Side-chain substitutions in a minibinder against a sigma-70 region 4 protein

Target, an RNA polymerase sigma-70 region 4 domain-containing protein: MGIKQELKDLKNLNNLIKVMESENMIEIVEDLTKRKNETIAKIYNLNDSELIEIMLLRHFDGLTWDEISSKTGFSKSKLMTLNKRAMDKLKS

Starting minibinder, 90 residues: SPRAFISSLKDGLLAFLRVADRARRESRRGRPVSPGEFARRSVDALAPLLREQGPERAADAARIIEQAPKEDPGITPDDVTRRIARAFMA

A model of the two together, with the target as the first chain:
């Protein structure tokens, strides 16, 4: 599974964990949590606070680039540059 | 095996949630997805799981996907996943 799909899944993983917890489906929760934590660990391994912040806002919190721009103060041009840098590092 | 089933269920429900996300995105862009097309895409996303479980469970999942929005028009994709999980774990 590629990193692009892992990132796209991150918000849905978190939501599905909450649903499965409410249904006491412990084995599913454990597997989903492991997968979520593996993706989050890859984001933190970027080892760059700006890259980590925008990747979590985009993929975990599900914000649009406009919302991230408003929250961080970064221009959309800077966000696209940071996004490209983050994706290049995650793919390598 | 019980572990293989859990893995397939997890992957199937994530695939269903991706279909729901994509359909919502298409609707926001002015391309609403008909209930029939949504049901078809949802069943296709669950196909690996349904293939393992046999035709009765496949029909149950399809019924849930098609009937839940008619019974509860405000139902969310998360609530649909809850119903599918309950049906498969029963």
């Amino acid at each position: 599974m590629g990193i692009k799909q892992e990132l796209k899944d991150l918000k849905n993983l978190n939501n599905l964990i909450k649903v499965m917890e409410s249904e006491n489906m412990i084995e599913i929760v454990e597997d989903l949590t492991k997968r979520k934590n593996e993706t989050i660990a890859k984001i933190y391994n970027l080892n760059d606070s700006e890259l980590i912040e925008i990747m979590l806002l985009r993929h975990f919190d599900g914000l649009t680039w406009d919302e991230i721009s408003s929250k961080t103060g970064f221009s959309k041009s800077k966000l696209m540059t940071l996004n490209k840098r983050a994706m290049d590092k995650l793919k390598s | 095996s019980p572990r293989a089933f859990i893995s397939s269920l997890k992957d199937g429900l994530l695939a269903f949630l991706r279909v729901a996300d994509r359909a919502r995105r298409e609707s926001r862009r002015g391309r609403p997805v008909s209930p029939g097309e949504f049901a078809r895409r949802s069943v296709d996303a669950l196909a690996p799981l349904l293939r393992e479980q046999g035709p009765e469970r496949a029909a149950d999942a399809a019924r849930i996907i098609e009937q839940a929005p008619k019974e509860d028009p405000g139902i969310t994709p998360d609530d649909v996943t809850r119903r599918i999980a309950r049906a498969f774990m029963a």

The site was a largely helical target surface, with nonpolar L13, L16, V19, M20, M25, I28 and L32 among polar and charged residues such as D9, N12, E23, E27, D31 and R35. The binder met it with helices 1 and 4. Each variant was made from the best design so far, the incumbent. All structures and effects on binding were computational predictions, not measurements.

1. R18T removed a helix 1 arginine that touched target Q5 and formed a salt bridge with D9, while lying near the positive R35. The variant's predicted affinity for the target decreased. It could not be placed reliably on the site; presumably the short, neutral threonine could not replace the charge pair.

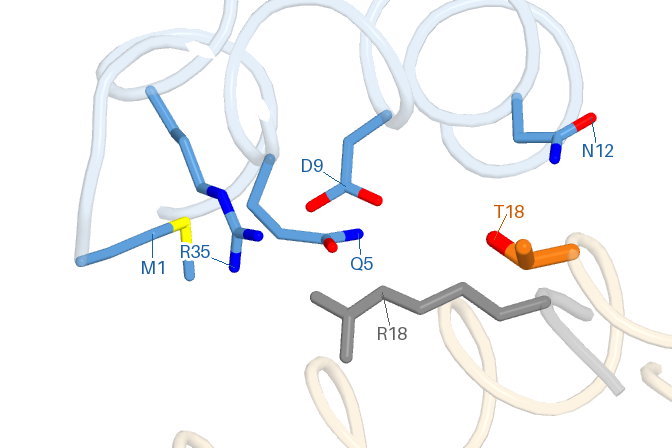
R18T near target Q5, D9 and R35, with the old side chain gray, the new one orange and target residues blue. The close-ups each come from a single predicted structure, whose polar contacts are dashed; a bond that most other predictions lack is treated as absent in the text.

2. I6T/T81L altered both contact helices: binder I6 rested on target I28, and T81 grazed target L16, V19 and M20. The modelled complex seemed more loosely bound. Its geometry was uncertain, so lost nonpolar contact at position 6 and crowding at 81 both remained possible causes.

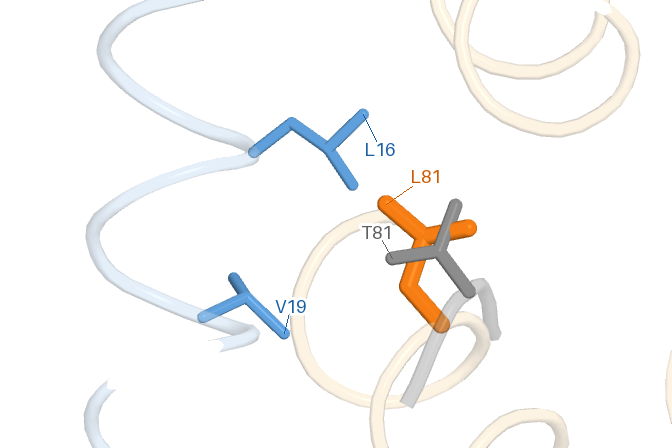
T81L beside target L16 and V19.

3. L14F/R18Q replaced the leucine lying against target N12, L13 and L16 and the arginine paired with target D9. With both in place, predicted binding fell. No dependable arrangement emerged. Glutamine, like threonine, lacked the charge to pair with D9, although the bulkier ring may also have contributed.

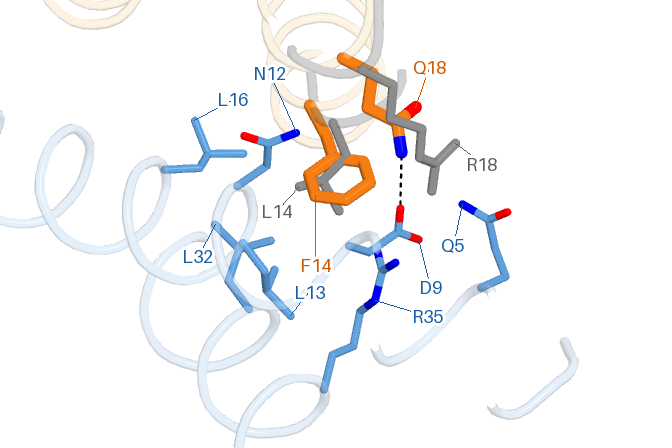
L14F/R18Q with target D9, N12, L13 and L16.

4. I6H/L9M exchanged two helix 1 residues that leaned on target I28. The computed strength of binding persisted, and the incumbent was kept. Both new side chains still met I28, and H6 also reached target E27, suggesting some tolerance for residues that maintained this packing.

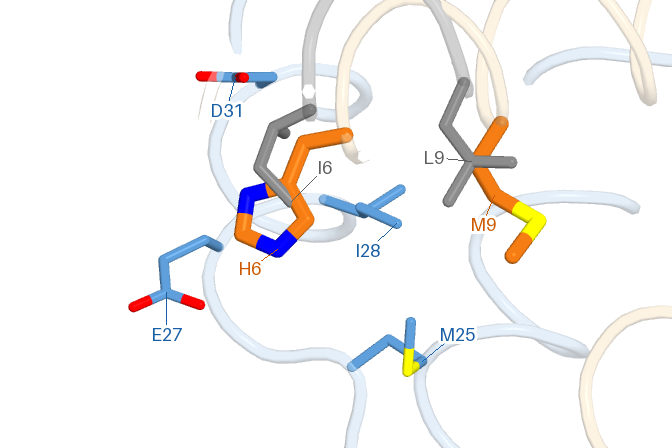
I6H/L9M with target M25, E27, I28 and D31.

5. D11S/L17F, also in helix 1, replaced an aspartate paired with target R35 and a leucine touching target N12 and L16. The predicted interface became neither stronger nor weaker, and the pair was not adopted. S11 made no stable contact, while F17 kept the leucine's partners and added target N15. New packing may have offset the lost salt bridge.

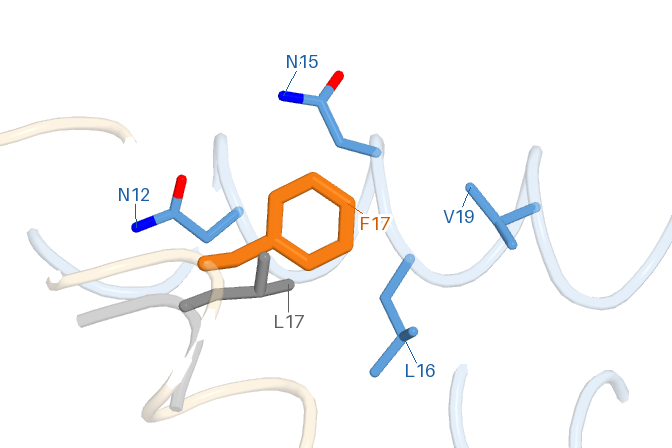
L17F among target N12, N15, L16 and V19.

6. L13F/L14F put aromatic rings in place of adjacent binder leucines, both touching target L16 and the second also target N12 and L13. Predicted affinity decreased. The binder's position was unresolved; two rigid rings may have been too bulky for this stretch of the target helix.

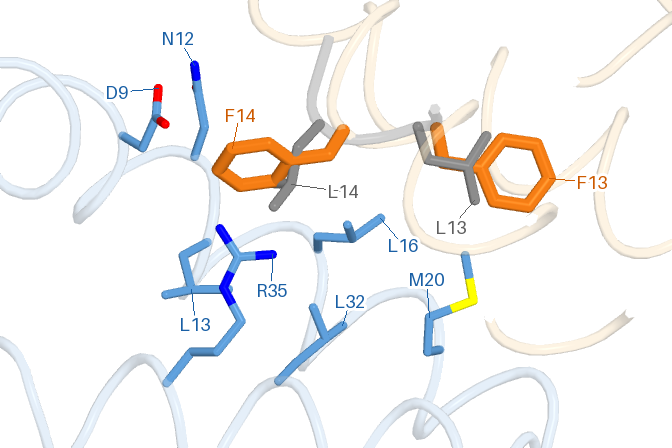
L13F/L14F facing target N12, L13, L16 and M20.

7. R18T/D21L removed the binder's salt bridge to target D9 and its hydrogen bond to target N12. The modelled complex seemed more loosely bound. It gave no trustworthy contacts, and since R18T alone had been unfavorable, the role of D21L was unclear.

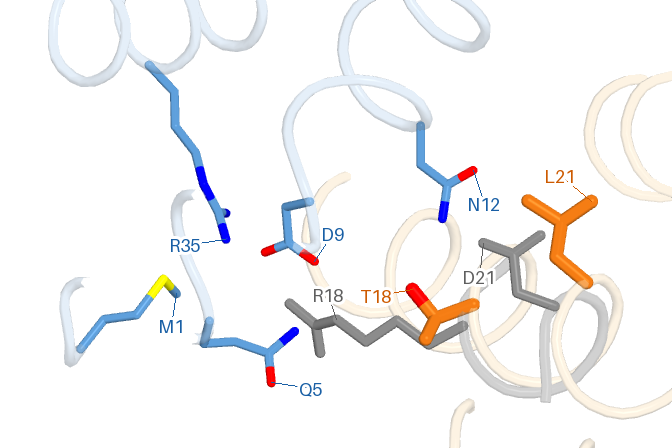
R18T/D21L overlaid on the incumbent's pose, near target Q5, D9 and N12.

8. P2R/A62V changed residues in helices 1 and 3, neither in regular contact with the target. Predicted binding rose sharply, and the variant became the incumbent. R2 formed a salt bridge with target E27, while V62 stayed off the interface. Binder L13 also gained contact with target M20, and T81 with target L16. The new charge pair was a plausible cause, but neither substitution was tested alone.

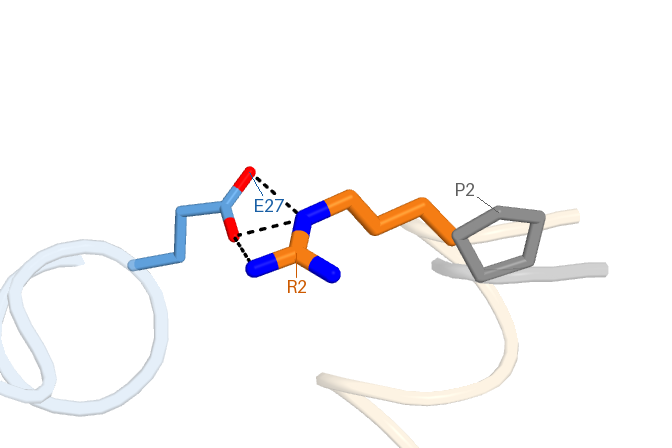
P2R beside target E27.

9. L14G removed the helix 1 side chain that lay against target N12 and L13. The computed strength of binding shrank greatly. No reliable binding mode was found. Glycine offers no side chain for packing and tends to destabilize helices, and either effect could explain the loss.

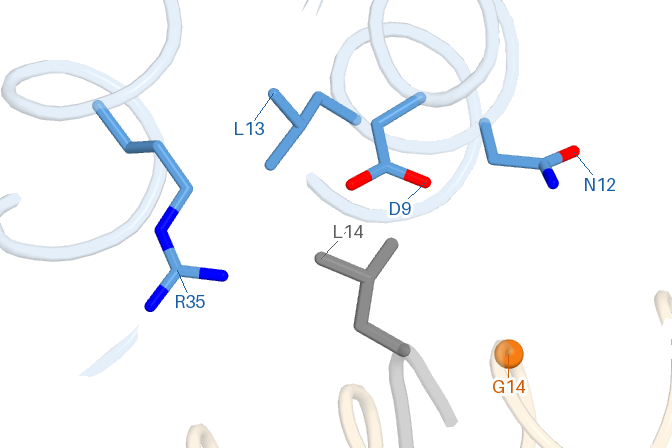
L14G overlaid on the incumbent's pose, near target D9, N12 and L13.

10. L17A/D60S shortened the leucine touching target N12 and L16 and replaced a helix 3 aspartate outside the interface. The predicted interface became stronger, and both substitutions were carried forward. A17 kept only the N12 contact; binder D78 gained a hydrogen bond to target N15, while D21 lost its bond to target N12. The smaller residue may have let the helices settle differently, though D60S could have contributed.

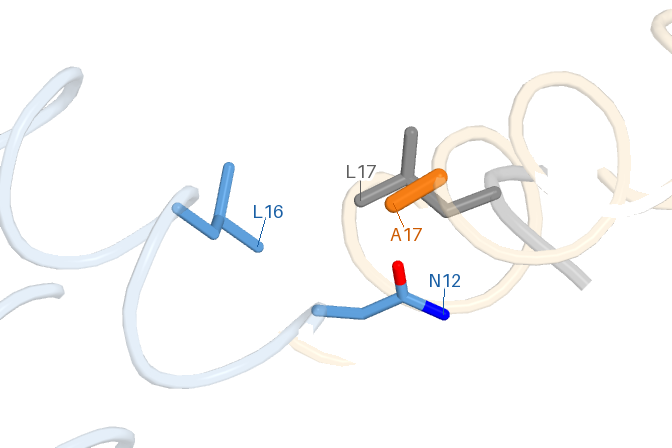
L17A beside target N12 and L16.

11. L13Y/D21R replaced the binder leucine against target L16 and M20 and an aspartate now paired with target K11. Predicted affinity decreased steeply. The complex could not be modelled with confidence. Tyrosine may have forced a large, polar-tipped ring into a nonpolar patch, and arginine may have repelled K11.

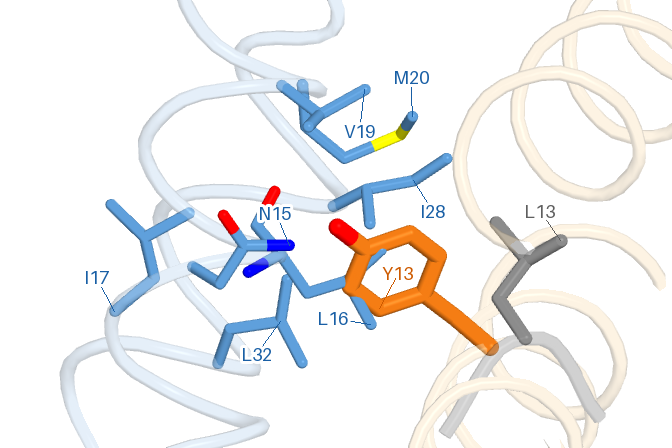
L13Y overlaid on the incumbent's pose, among target L16, M20, I28 and L32.

12. S7T/A85L enlarged a helix 1 serine that brushed target D31 and a helix 4 alanine resting on target M20. The modelled complex seemed much more loosely bound. L85 touched target M20 and E23, and T7 had no lasting partner. Despite some gains elsewhere, binder I6, K10 and D78 lost contacts with target E27, D31 and N15, respectively. The added bulk may have shifted the binder.

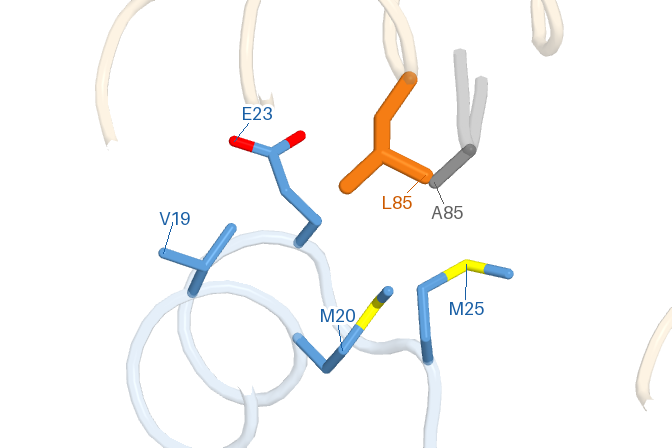
A85L with target V19, M20, E23 and M25.

13. K10V replaced a helix 1 lysine that lay on target D31 and L32, close to the like-charged R35. With it in place, predicted binding rose, giving a new incumbent. V10 touched target I28, D31, L32 and R35, and R35 gained hydrogen bonds to binder S7 and a salt bridge to binder D11. Valine probably both suited the nonpolar patch and relieved charge repulsion.

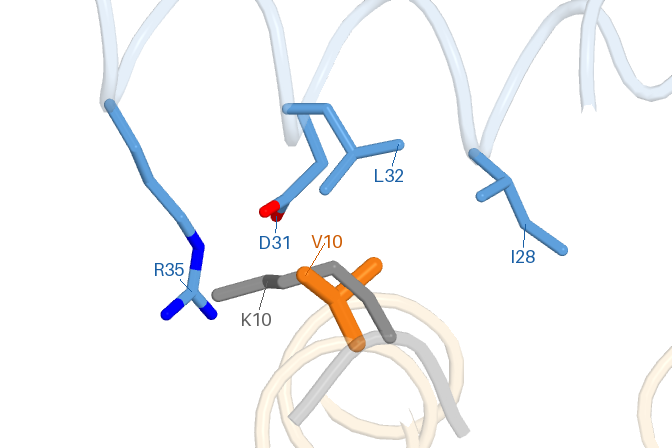
K10V among target I28, D31, L32 and R35.

14. R24E reversed a positive helix 1 charge near target K11. The expected strength of binding persisted, so the incumbent stood. E24 formed no stable contact, which suggested that charge mattered little at this edge of the site.

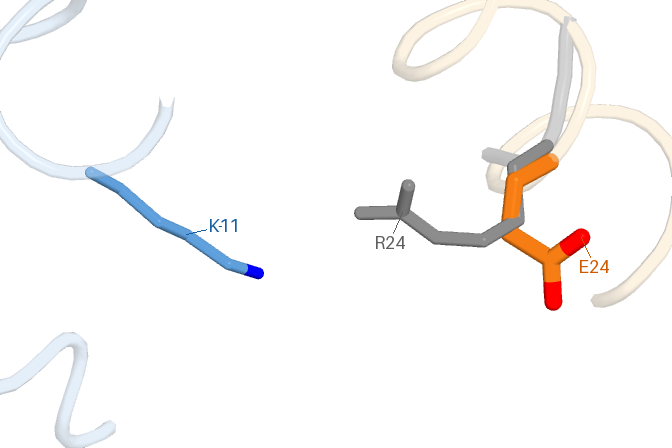
R24E near target K11.

15. L13I/D21T changed a binder leucine now only skimming target L16 and M20 and an aspartate again hydrogen-bonded to target N12. The predicted interface was about as strong as before, and neither substitution was kept. I13 met target L16 as binder L14 lost that contact, and T21 preserved the hydrogen bond. Similar interactions seemed to be maintained overall.

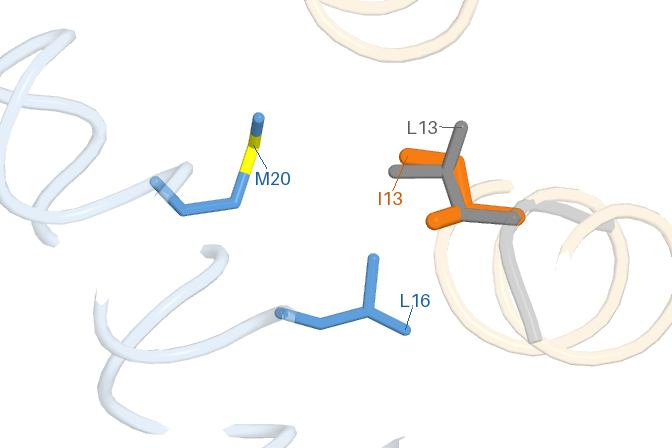
L13I beside target L16 and M20.

16. L14K/R82Q replaced the leucine then touching target D9, L13 and L16 and a helix 4 arginine that lay on target V19 and paired with E23. Predicted affinity decreased. K14 gained a salt bridge to target D9 but lost L16 and approached the positive R35. Q82 kept its packing without the salt bridge, so either substitution could have been costly.

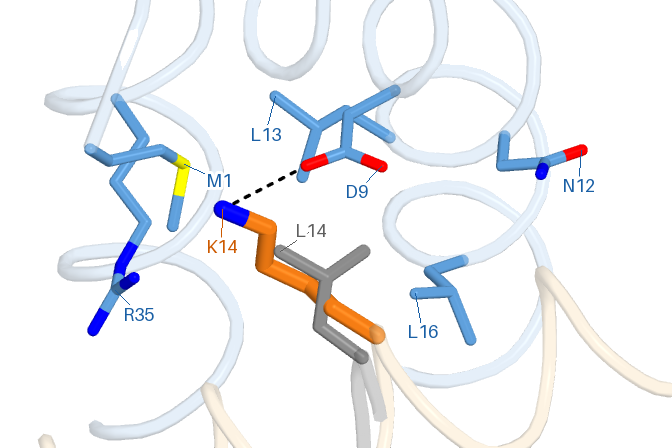
L14K with target D9, L13, L16 and R35.

17. L14K/M89N combined the same leucine substitution with replacement of a helix 4 methionine touching target M25 and I28. The modelled complex seemed more loosely bound. K14 again sat by target D9 and R35, while the shorter, polar N89 lost I28. The shared lysine was a likely liability, though it was never isolated.

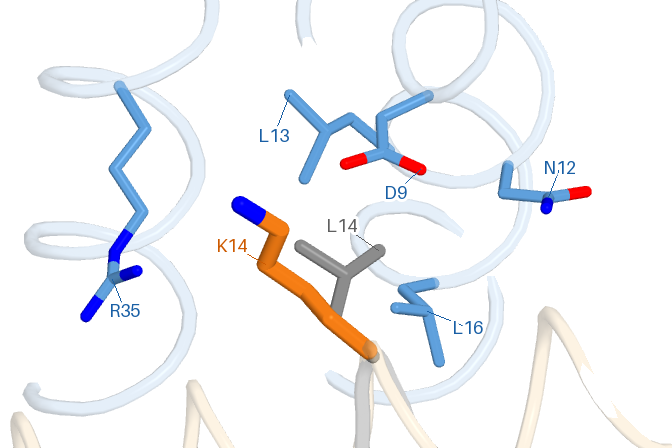
L14K near target D9, N12, L13 and R35.

The best design was variant 13, which carried P2R/K10V/L17A/D60S/A62V and was predicted to bind far better than the start, with a confidently modelled interface.

Its sequence: SRRAFISSLVDGLLAFARVADRARRESRRGRPVSPGEFARRSVDALAPLLREQGPERAASAVRIIEQAPKEDPGITPDDVTRRIARAFMA

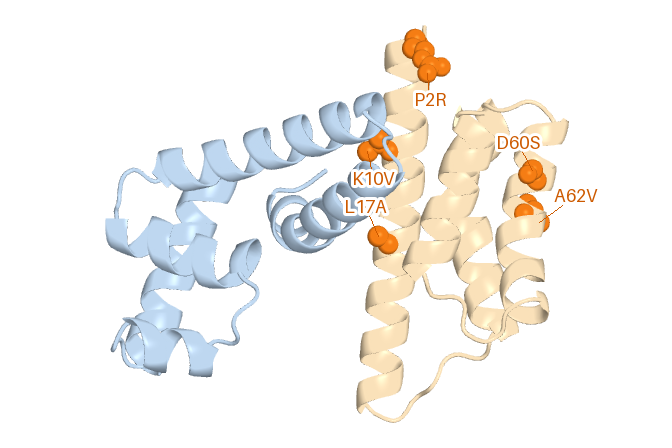
The final complex, with the target pale blue, the binder pale orange and side chains that differ from the start as orange spheres.

The predictions favored a compact nonpolar center bordered by complementary charges. On binder helix 1, that meant valine at 10 against target I28 and L32 and leucine at 14 against target L13 and L16, with arginine at 18 pairing with target D9; single substitutions supported all three. Binder I6 and L9 covered target I28, and S7 and D11 engaged target R35. Paired substitutions pointed less directly to arginine at 2 and 82 for target E27 and E23, alanine at 17 and 85, and methionine at 89 for target M25 and I28. The predictions disfavored lysine near target R35, glycine at 14 and loss of the arginine at 18, as well as variants with aromatic rings at binder 13 or 14 or extra bulk at 81 or 85.